Designing a minibinder for a bacterial nucleotidyltransferase substrate binding protein

How can a small protein cover a surface where oily side chains lie beside acidic ones? This mostly helical site on a bacterial nucleotidyltransferase substrate binding protein mixes alanine, leucine and methionine, which readily shed water, with glutamate and aspartate, which are costly to bury.

Target sequence: MREALIAHLAAIRQMMRAADQDYAALLAQPIDTAWLQSYDHQRIVNSFLFNYLKIQDKMGAELFRALLREWRELDDDAMPMIDVLNRLEKLGIIDSVQTWDELREVRNAITHEYPDDEALRLANIQMALDGYRHMQAILHRIEERLSGNATTLPGTAP

Starting binder: GQSEEDVEYARSQQKWLDEEKKKAKTKKEKLQVFILKMFLKRFLNGNEQALNFFEFFFKELLP

Here is the predicted structure of the unmutated complex.
């Protein structure tokens, strides 16, 4: 159903608008333990990581199946997730099943905090920054394909 | 840039981390190995800074 796909995209875009601001602030300088001692900076990190988690969950749980359903590439509603991911890789939406699994592992790492281990927290932040860039790329590819399917005239070769 | 020496080092560390993954028993140990493997993967994919992250976090996560 196209209405559900549009709703999922809108929800992810709303979360990405917030995450984009935090992402830019985090990239503006090196992040170390001294930088993280600021309460305001901790709030930026926490907001970013929370949105990373929500975006990744929404993509995996809802967006990917809705997309395949719109393109008539979903075999049925019970299609196993591994088969959904293999189909998305074949369609060029995700780089690979492995790359998606790595984004999911980053999401899982965010939920297992070790408050006495500042090095682990820094490493998780760096992995989430890279993972967010990959999720942005996935959404960009989806939107390009949907725009090309709607009303865009065939492009010319460069 | 990525020297051949650094690439060989990174691939050697990936192989070692594959063995450490088999030994990791706790969720924290598995996470630490995952993180270190990811920095090496980023480096081999062209992210020059990622090797520096690997070496820093290797010392901090696996003392």
């Amino acid at each position: 159903m196209r209405e559900a796909l549009i709703a999922h995209l809108a929800a992810i875009r709303q979360m990405m608008r917030a995450a984009d601001q935090d992402y830019a602030a985090l990239l503006a300088q090196p992040i170390d333990t001294a930088w993280l001692q600021s309460y305001d900076h901790q709030r930026i990190v926490n907001s970013f990581l929370f949105n990373y988690l929500k975006i990744q969950d929404k993509m995996g749980a809802e967006l990917f199946r809705a997309l395949l359903r719109e393109w008539r590439e979903l075999d049925d509603d019970a299609m196993p997730m591994i088969d959904v991911l293999n189909r998305l890789e074949k369609l060029g939406i995700i780089d690979s099943v492995q790359t998606w699994d790595e984004l999911r592992e980053v999401r899982n790492a965010i939920t297992h905090e070790y408050p006495d281990d500042e090095a682990l927290r820094l490493a998780n932040i760096q992995m989430a920054l890279d993972g967010y860039r990959h999720m942005q790329a996935i959404l960009h590819r989806i939107e390009e394909r949907l725009s090309g399917n709607a009303t865009t005239l065939p492009g010319t070769a460069p | 840039g990525q020297s051949e020496e650094d690439v060989e080092y990174a691939r050697s560390q990936q192989k070692w981390l594959d063995e450490e993954k088999k030994k990791a028993k706790t969720k924290k140990e598995k996470l630490q190995v995952f993180i270190l493997k990811m920095f090496l993967k980023r480096f081999l994919n062209g992210n020059e800074q990622a090797l520096n992250f690997f070496e820093f976090f290797f010392k901090e996560l696996l003392p």

Every structure here is a computed model, and every outcome is a prediction drawn from such models rather than a measurement. Each mutant is compared with the parent, the best design so far.

1. What happens on changing phenylalanine 34 to tyrosine in the binder's second helix, where the ring rests against target Glu105? The mutant ranks worse. The model cannot place it with confidence, so a penalty for burying the added hydroxyl is only a guess.

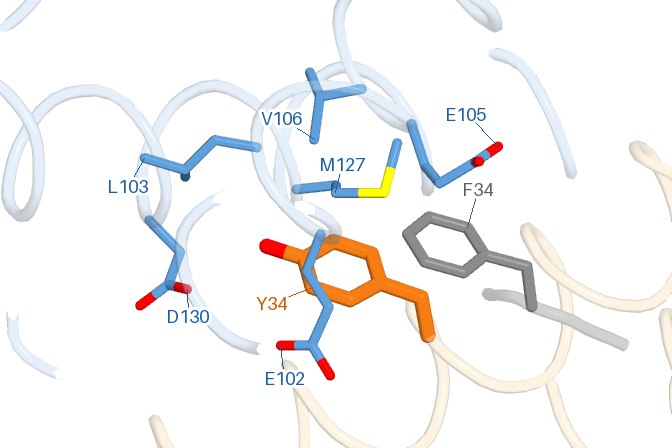
Phenylalanine 34 (gray) to tyrosine (orange), with target residues including Glu102, Glu105, Val106 and Met127 in blue. These views use one predicted model apiece and draw its polar contacts as dashes; a bond that most other predictions lack is treated as absent in the text.

2. Binder Lys41, on the same helix, forms a salt bridge with target Glu102; what follows from lysine 41 to alanine? The ranking is about the same, and the parent stays. Alanine makes no lasting contact, suggesting that the bridge contributes little overall.

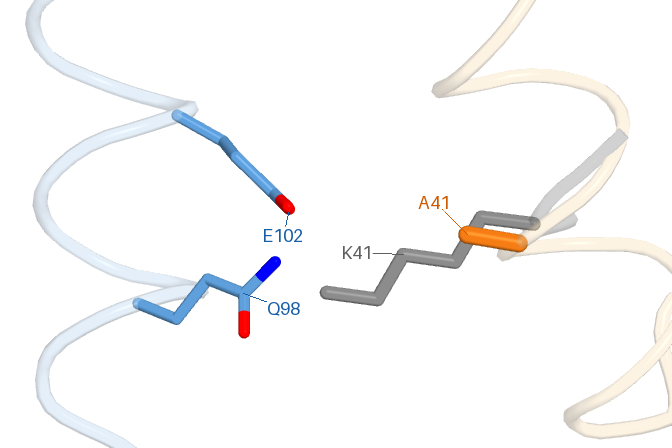
Lysine 41 to alanine, beside target Gln98 and Glu102.

3. How does glutamate 60 to leucine fare in the binder's third helix, where it touches target Ala119? Predicted binding is essentially unchanged, so glutamate remains. Leucine meets the same alanine, and making this contact oilier apparently adds little.

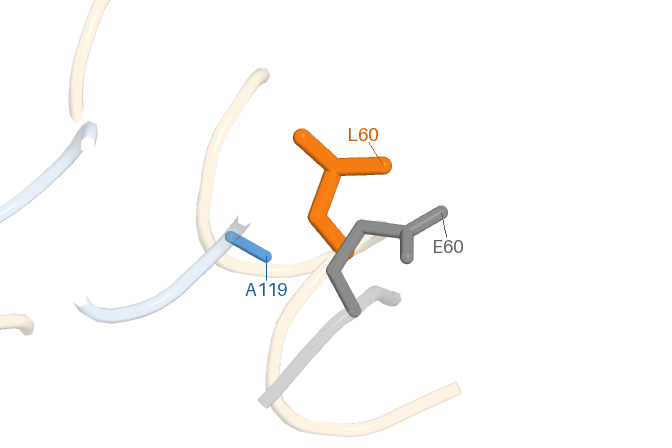
Glutamate 60 to leucine, beside target Ala119.

4. Does glycine 1 to methionine matter, in a binder loop with no steady hold on the target? The mutant ranks level with the parent and is set aside. Methionine also finds no partner, which probably explains the tie.

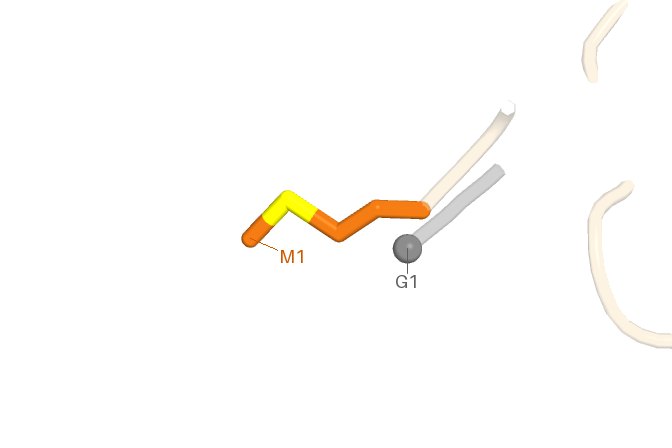
Glycine 1 to methionine, with no target residue near enough to draw.

5. What about isoleucine 35 to glutamine, where the binder's second helix meets target Ala123 and Met127? The calculation has no clear preference, and isoleucine stays. Glutamine keeps both contacts and hydrogen bonds to target Asn124 and the backbone of Leu120. These bonds may only repay the cost of taking an amide out of water.

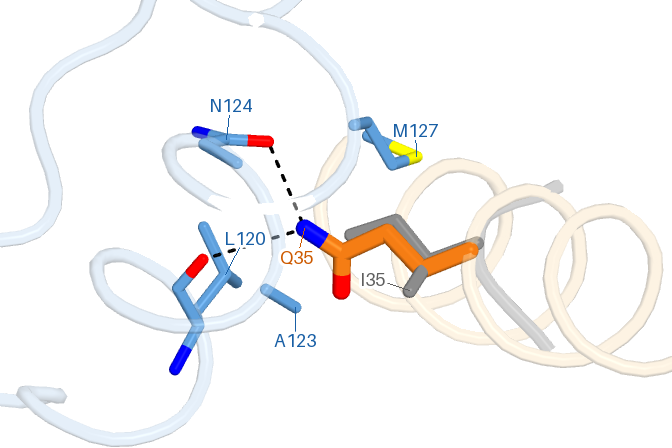
Isoleucine 35 to glutamine, among target Leu120, Ala123, Asn124 and Met127.

6. Back at the binder ring lying against target Glu105, what does phenylalanine 34 to valine do? It is predicted to weaken binding. No reliable arrangement emerges to explain why, though the losses with both valine and tyrosine suggest a preference for a plain aromatic ring.

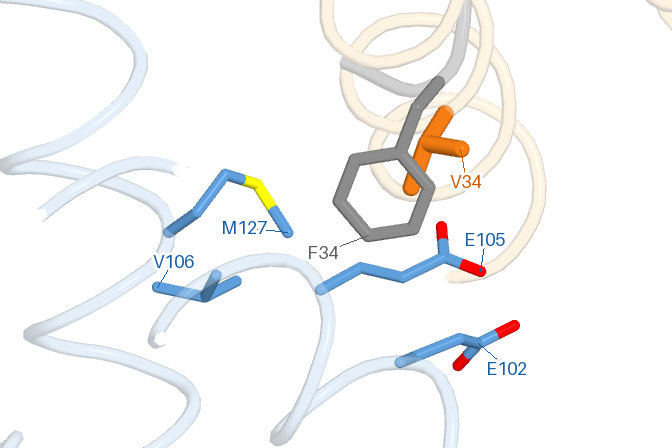
Phenylalanine 34 to valine, near target Glu102, Glu105, Val106 and Met127.

7. Binder Gln32, in the second helix, only grazes Asp117 in a target loop; how does glutamine 32 to lysine compare? The swap is favored by the calculation and enters the parent. Lysine forms a salt bridge with Asp117, probably helped by its greater reach as well as its positive charge.

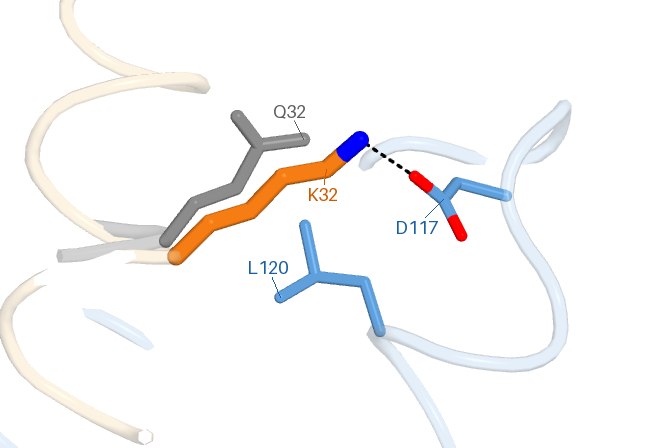
Glutamine 32 to lysine, beside target Asp117 and Leu120.

8. What comes of phenylalanine 39 to leucine, where the binder's second helix presses on target Gln126 and Met127? This mutant is a poorer predicted binder. Its placement is uncertain, but the smaller side chain may fail to cover the surface that the ring spans.

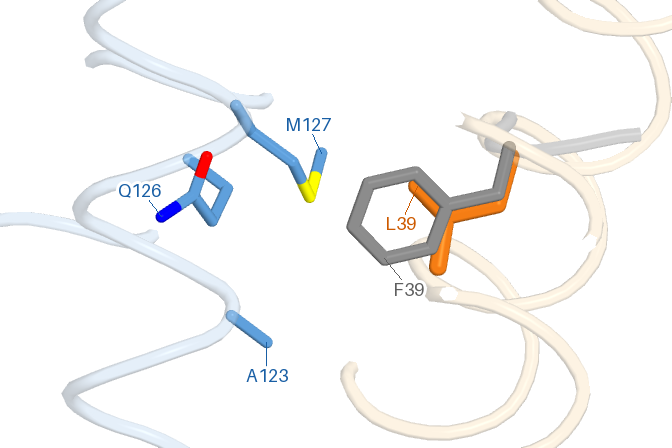
Phenylalanine 39 to leucine, near target Ala123, Gln126 and Met127.

9. Binder Leu61, late in the third helix, touches target Ala119 and Leu120; what is the effect of leucine 61 to phenylalanine? It is expected to enhance affinity and is carried forward. The partners are unchanged, so the contacts alone do not explain the gain; a broader ring may cover them more fully.

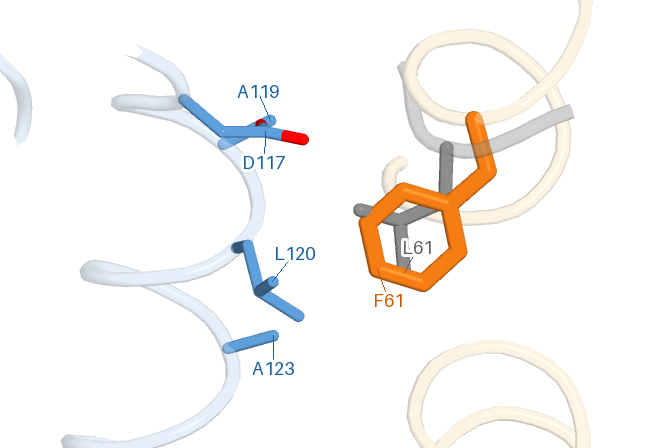
Leucine 61 to phenylalanine, near target Ala119, Leu120 and Ala123.

10. How does phenylalanine 57 to methionine fare, where the binder's third helix lies against target Leu122, Ala123 and Gln126? It ranks far worse. Methionine keeps the first two contacts but loses Gln126, while binder Arg42 parts from target His134. A flexible chain probably substitutes poorly for a broad, rigid ring.

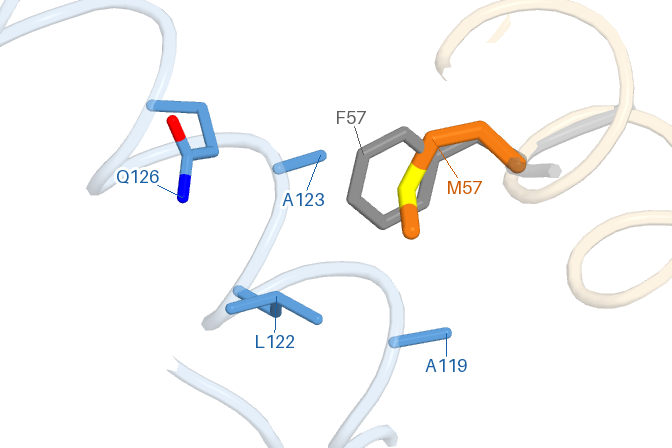
Phenylalanine 57 to methionine, near target Leu122, Ala123 and Gln126.

11. With binder Ile35 still against target Ala123 and Met127, what does isoleucine 35 to alanine do? It is predicted to strengthen binding, and this mutant becomes the parent. Alanine touches only Met127, while binder Lys28 loses target Leu120 and binder Met38 loses target Glu102. Lost contacts do not explain a gain, but alanine's strong preference for helices might.

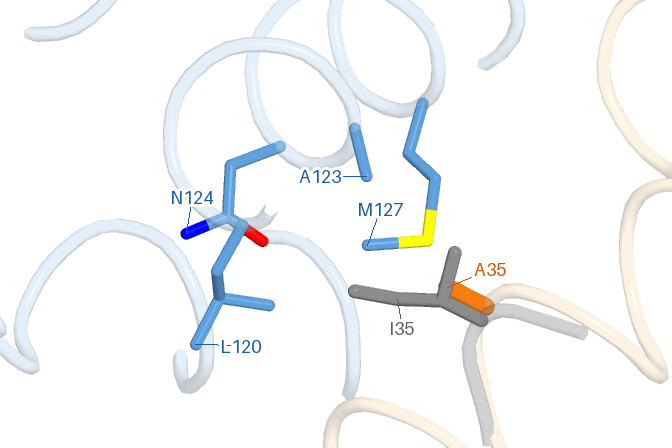
Isoleucine 35 to alanine, among target Leu120, Ala123, Asn124 and Met127.

12. Now that binder Ala35 touches just target Met127, what about alanine 35 to leucine? The two rank about equally, and alanine stays. Leucine adds target Ala123, binder Lys28 and Lys32 reach target Leu120, and binder Met38 regains target Glu102, though binder Phe34 loses Met127. The position seems to have room for a larger residue that suits a helix.

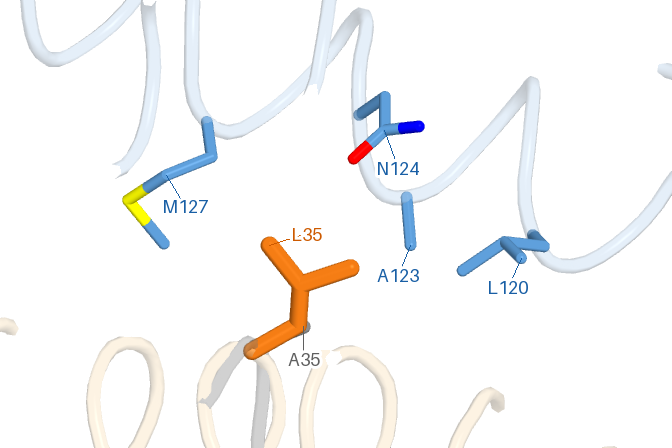
Alanine 35 to leucine, among target Leu120, Ala123, Asn124 and Met127.

13. What follows from phenylalanine 57 to tyrosine, adding a hydroxyl to the binder ring on target Leu122, Ala123 and Gln126? The swap is disfavored by the calculation. Tyrosine keeps those partners, adds target Ala119 and hydrogen bonds to the Leu122 backbone. Binder Lys28 and Lys32 also gain target Leu120, and binder Met38 gains target Val106. These additions leave the loss unexplained; perhaps burying the hydroxyl costs more than its bond returns.

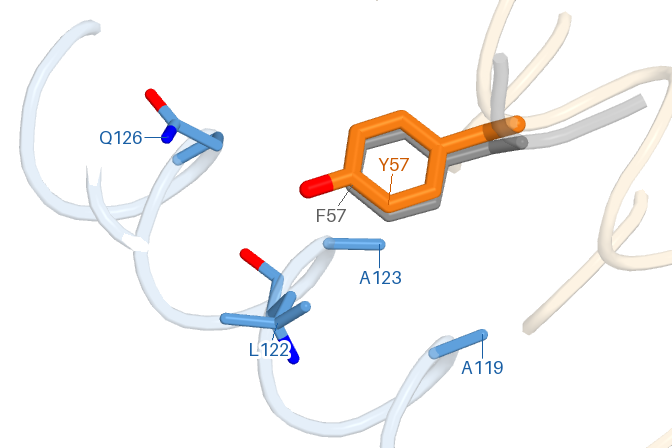
Phenylalanine 57 to tyrosine, near target Ala119, Leu122, Ala123 and Gln126.

14. And phenylalanine 39 to tyrosine, at the binder ring covering target Gln126 and Met127? This is expected to reduce affinity sharply. Tyrosine keeps Met127 and hydrogen bonds to the backbone of target Ala123, but leaves Gln126. Binder Phe34, Arg42 and Phe57 lose target Glu102, His134 and Gln126, respectively, suggesting that accommodating the hydroxyl shifts the wider interface.

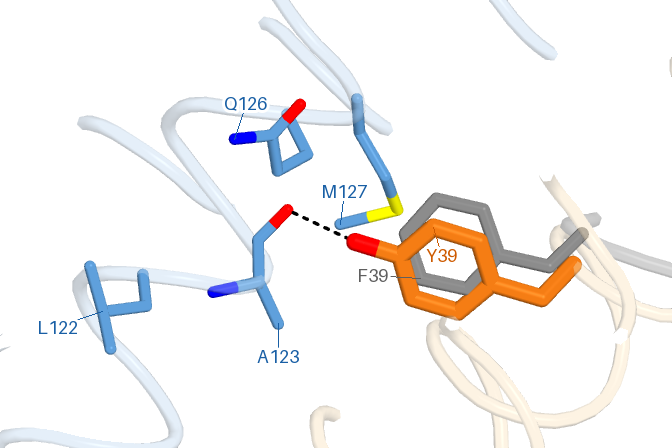
Phenylalanine 39 to tyrosine, near target Ala123, Gln126 and Met127.

15. How does alanine 35 to valine compare, at the binder's contact with target Met127? The mutant is a far poorer predicted binder. Valine keeps Met127, and binder Lys32 and Met38 gain target Leu120 and Glu102, respectively, but binder Arg42 loses its salt bridge to Glu102. Branching next to the backbone may be the trouble, since valine and isoleucine share it and both trail alanine, whereas leucine does not. Glutamine lacks that branch but may pay for its polarity.

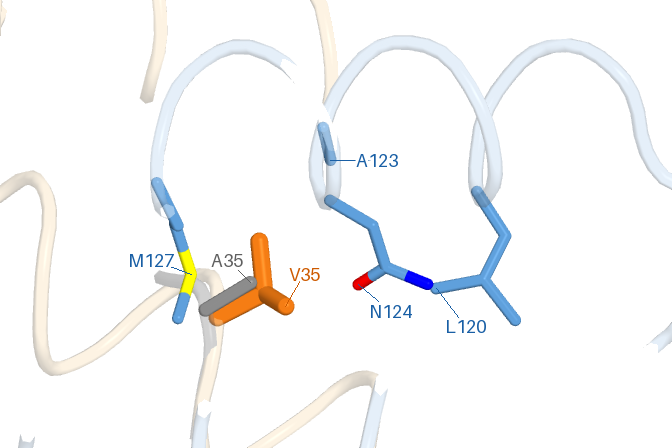
Alanine 35 to valine, among target Leu120, Ala123, Asn124 and Met127.

16. Binder Arg42, in the second helix, forms salt bridges with target Glu102 and Asp130 and touches His134; what does arginine 42 to methionine do? It ranks better and is kept. Methionine simply rests against Asp130. Binder Met38 gains target Glu102, binder Phe61 gains target Ala123, and binder Phe57 trades target Gln126 for Ala119. Better packing nearby may outweigh the lost bridges.

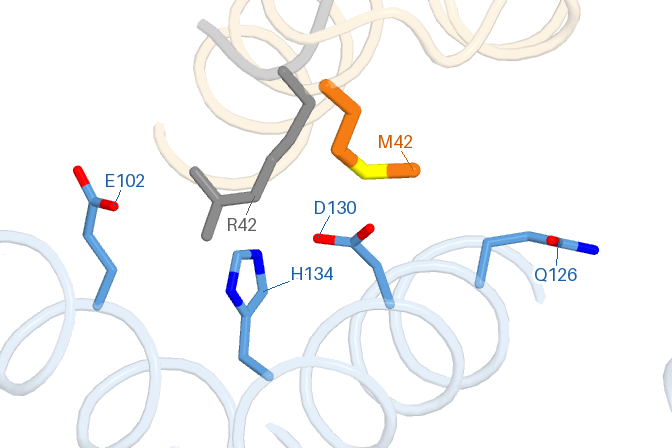
Arginine 42 to methionine, near target Glu102, Asp130 and His134.

The best design combines glutamine 32 to lysine, isoleucine 35 to alanine, arginine 42 to methionine and leucine 61 to phenylalanine. It ranks far better than the start, and its interface is modeled with confidence.

Final binder: GQSEEDVEYARSQQKWLDEEKKKAKTKKEKLKVFALKMFLKMFLNGNEQALNFFEFFFKEFLP

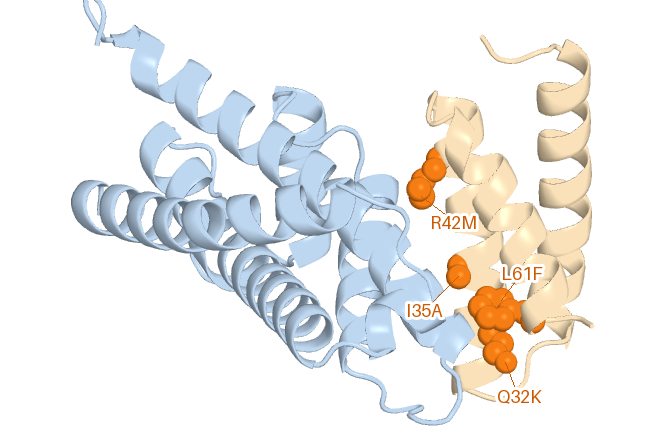
The final complex, with the target pale blue, the binder pale orange and side chains that differ from the start as orange spheres.

What does this target want? The predictions favor a largely nonpolar face on the binder's second and third helices, built around phenylalanines. Binder Phe34 lies on target Glu102, Glu105, Val106 and Met127, and binder Phe39 on target Ala123, Gln126 and Met127. Binder Phe57 and Phe61 together cover target Ala119, Leu120, Leu122 and Ala123. Alanine or leucine suits binder position 35, and methionine is preferred to arginine at 42.

Positive charge is favored at binder position 32, which joins Lys28 in pairing with target Asp117, while the swaps at binder positions 1, 41 and 60 make little difference. The predictions argue against tyrosine or the smaller side chains tried at 34, 39 and 57, and against isoleucine or especially valine at 35. An extra hydrogen bond or salt bridge does not by itself make a better predicted binder.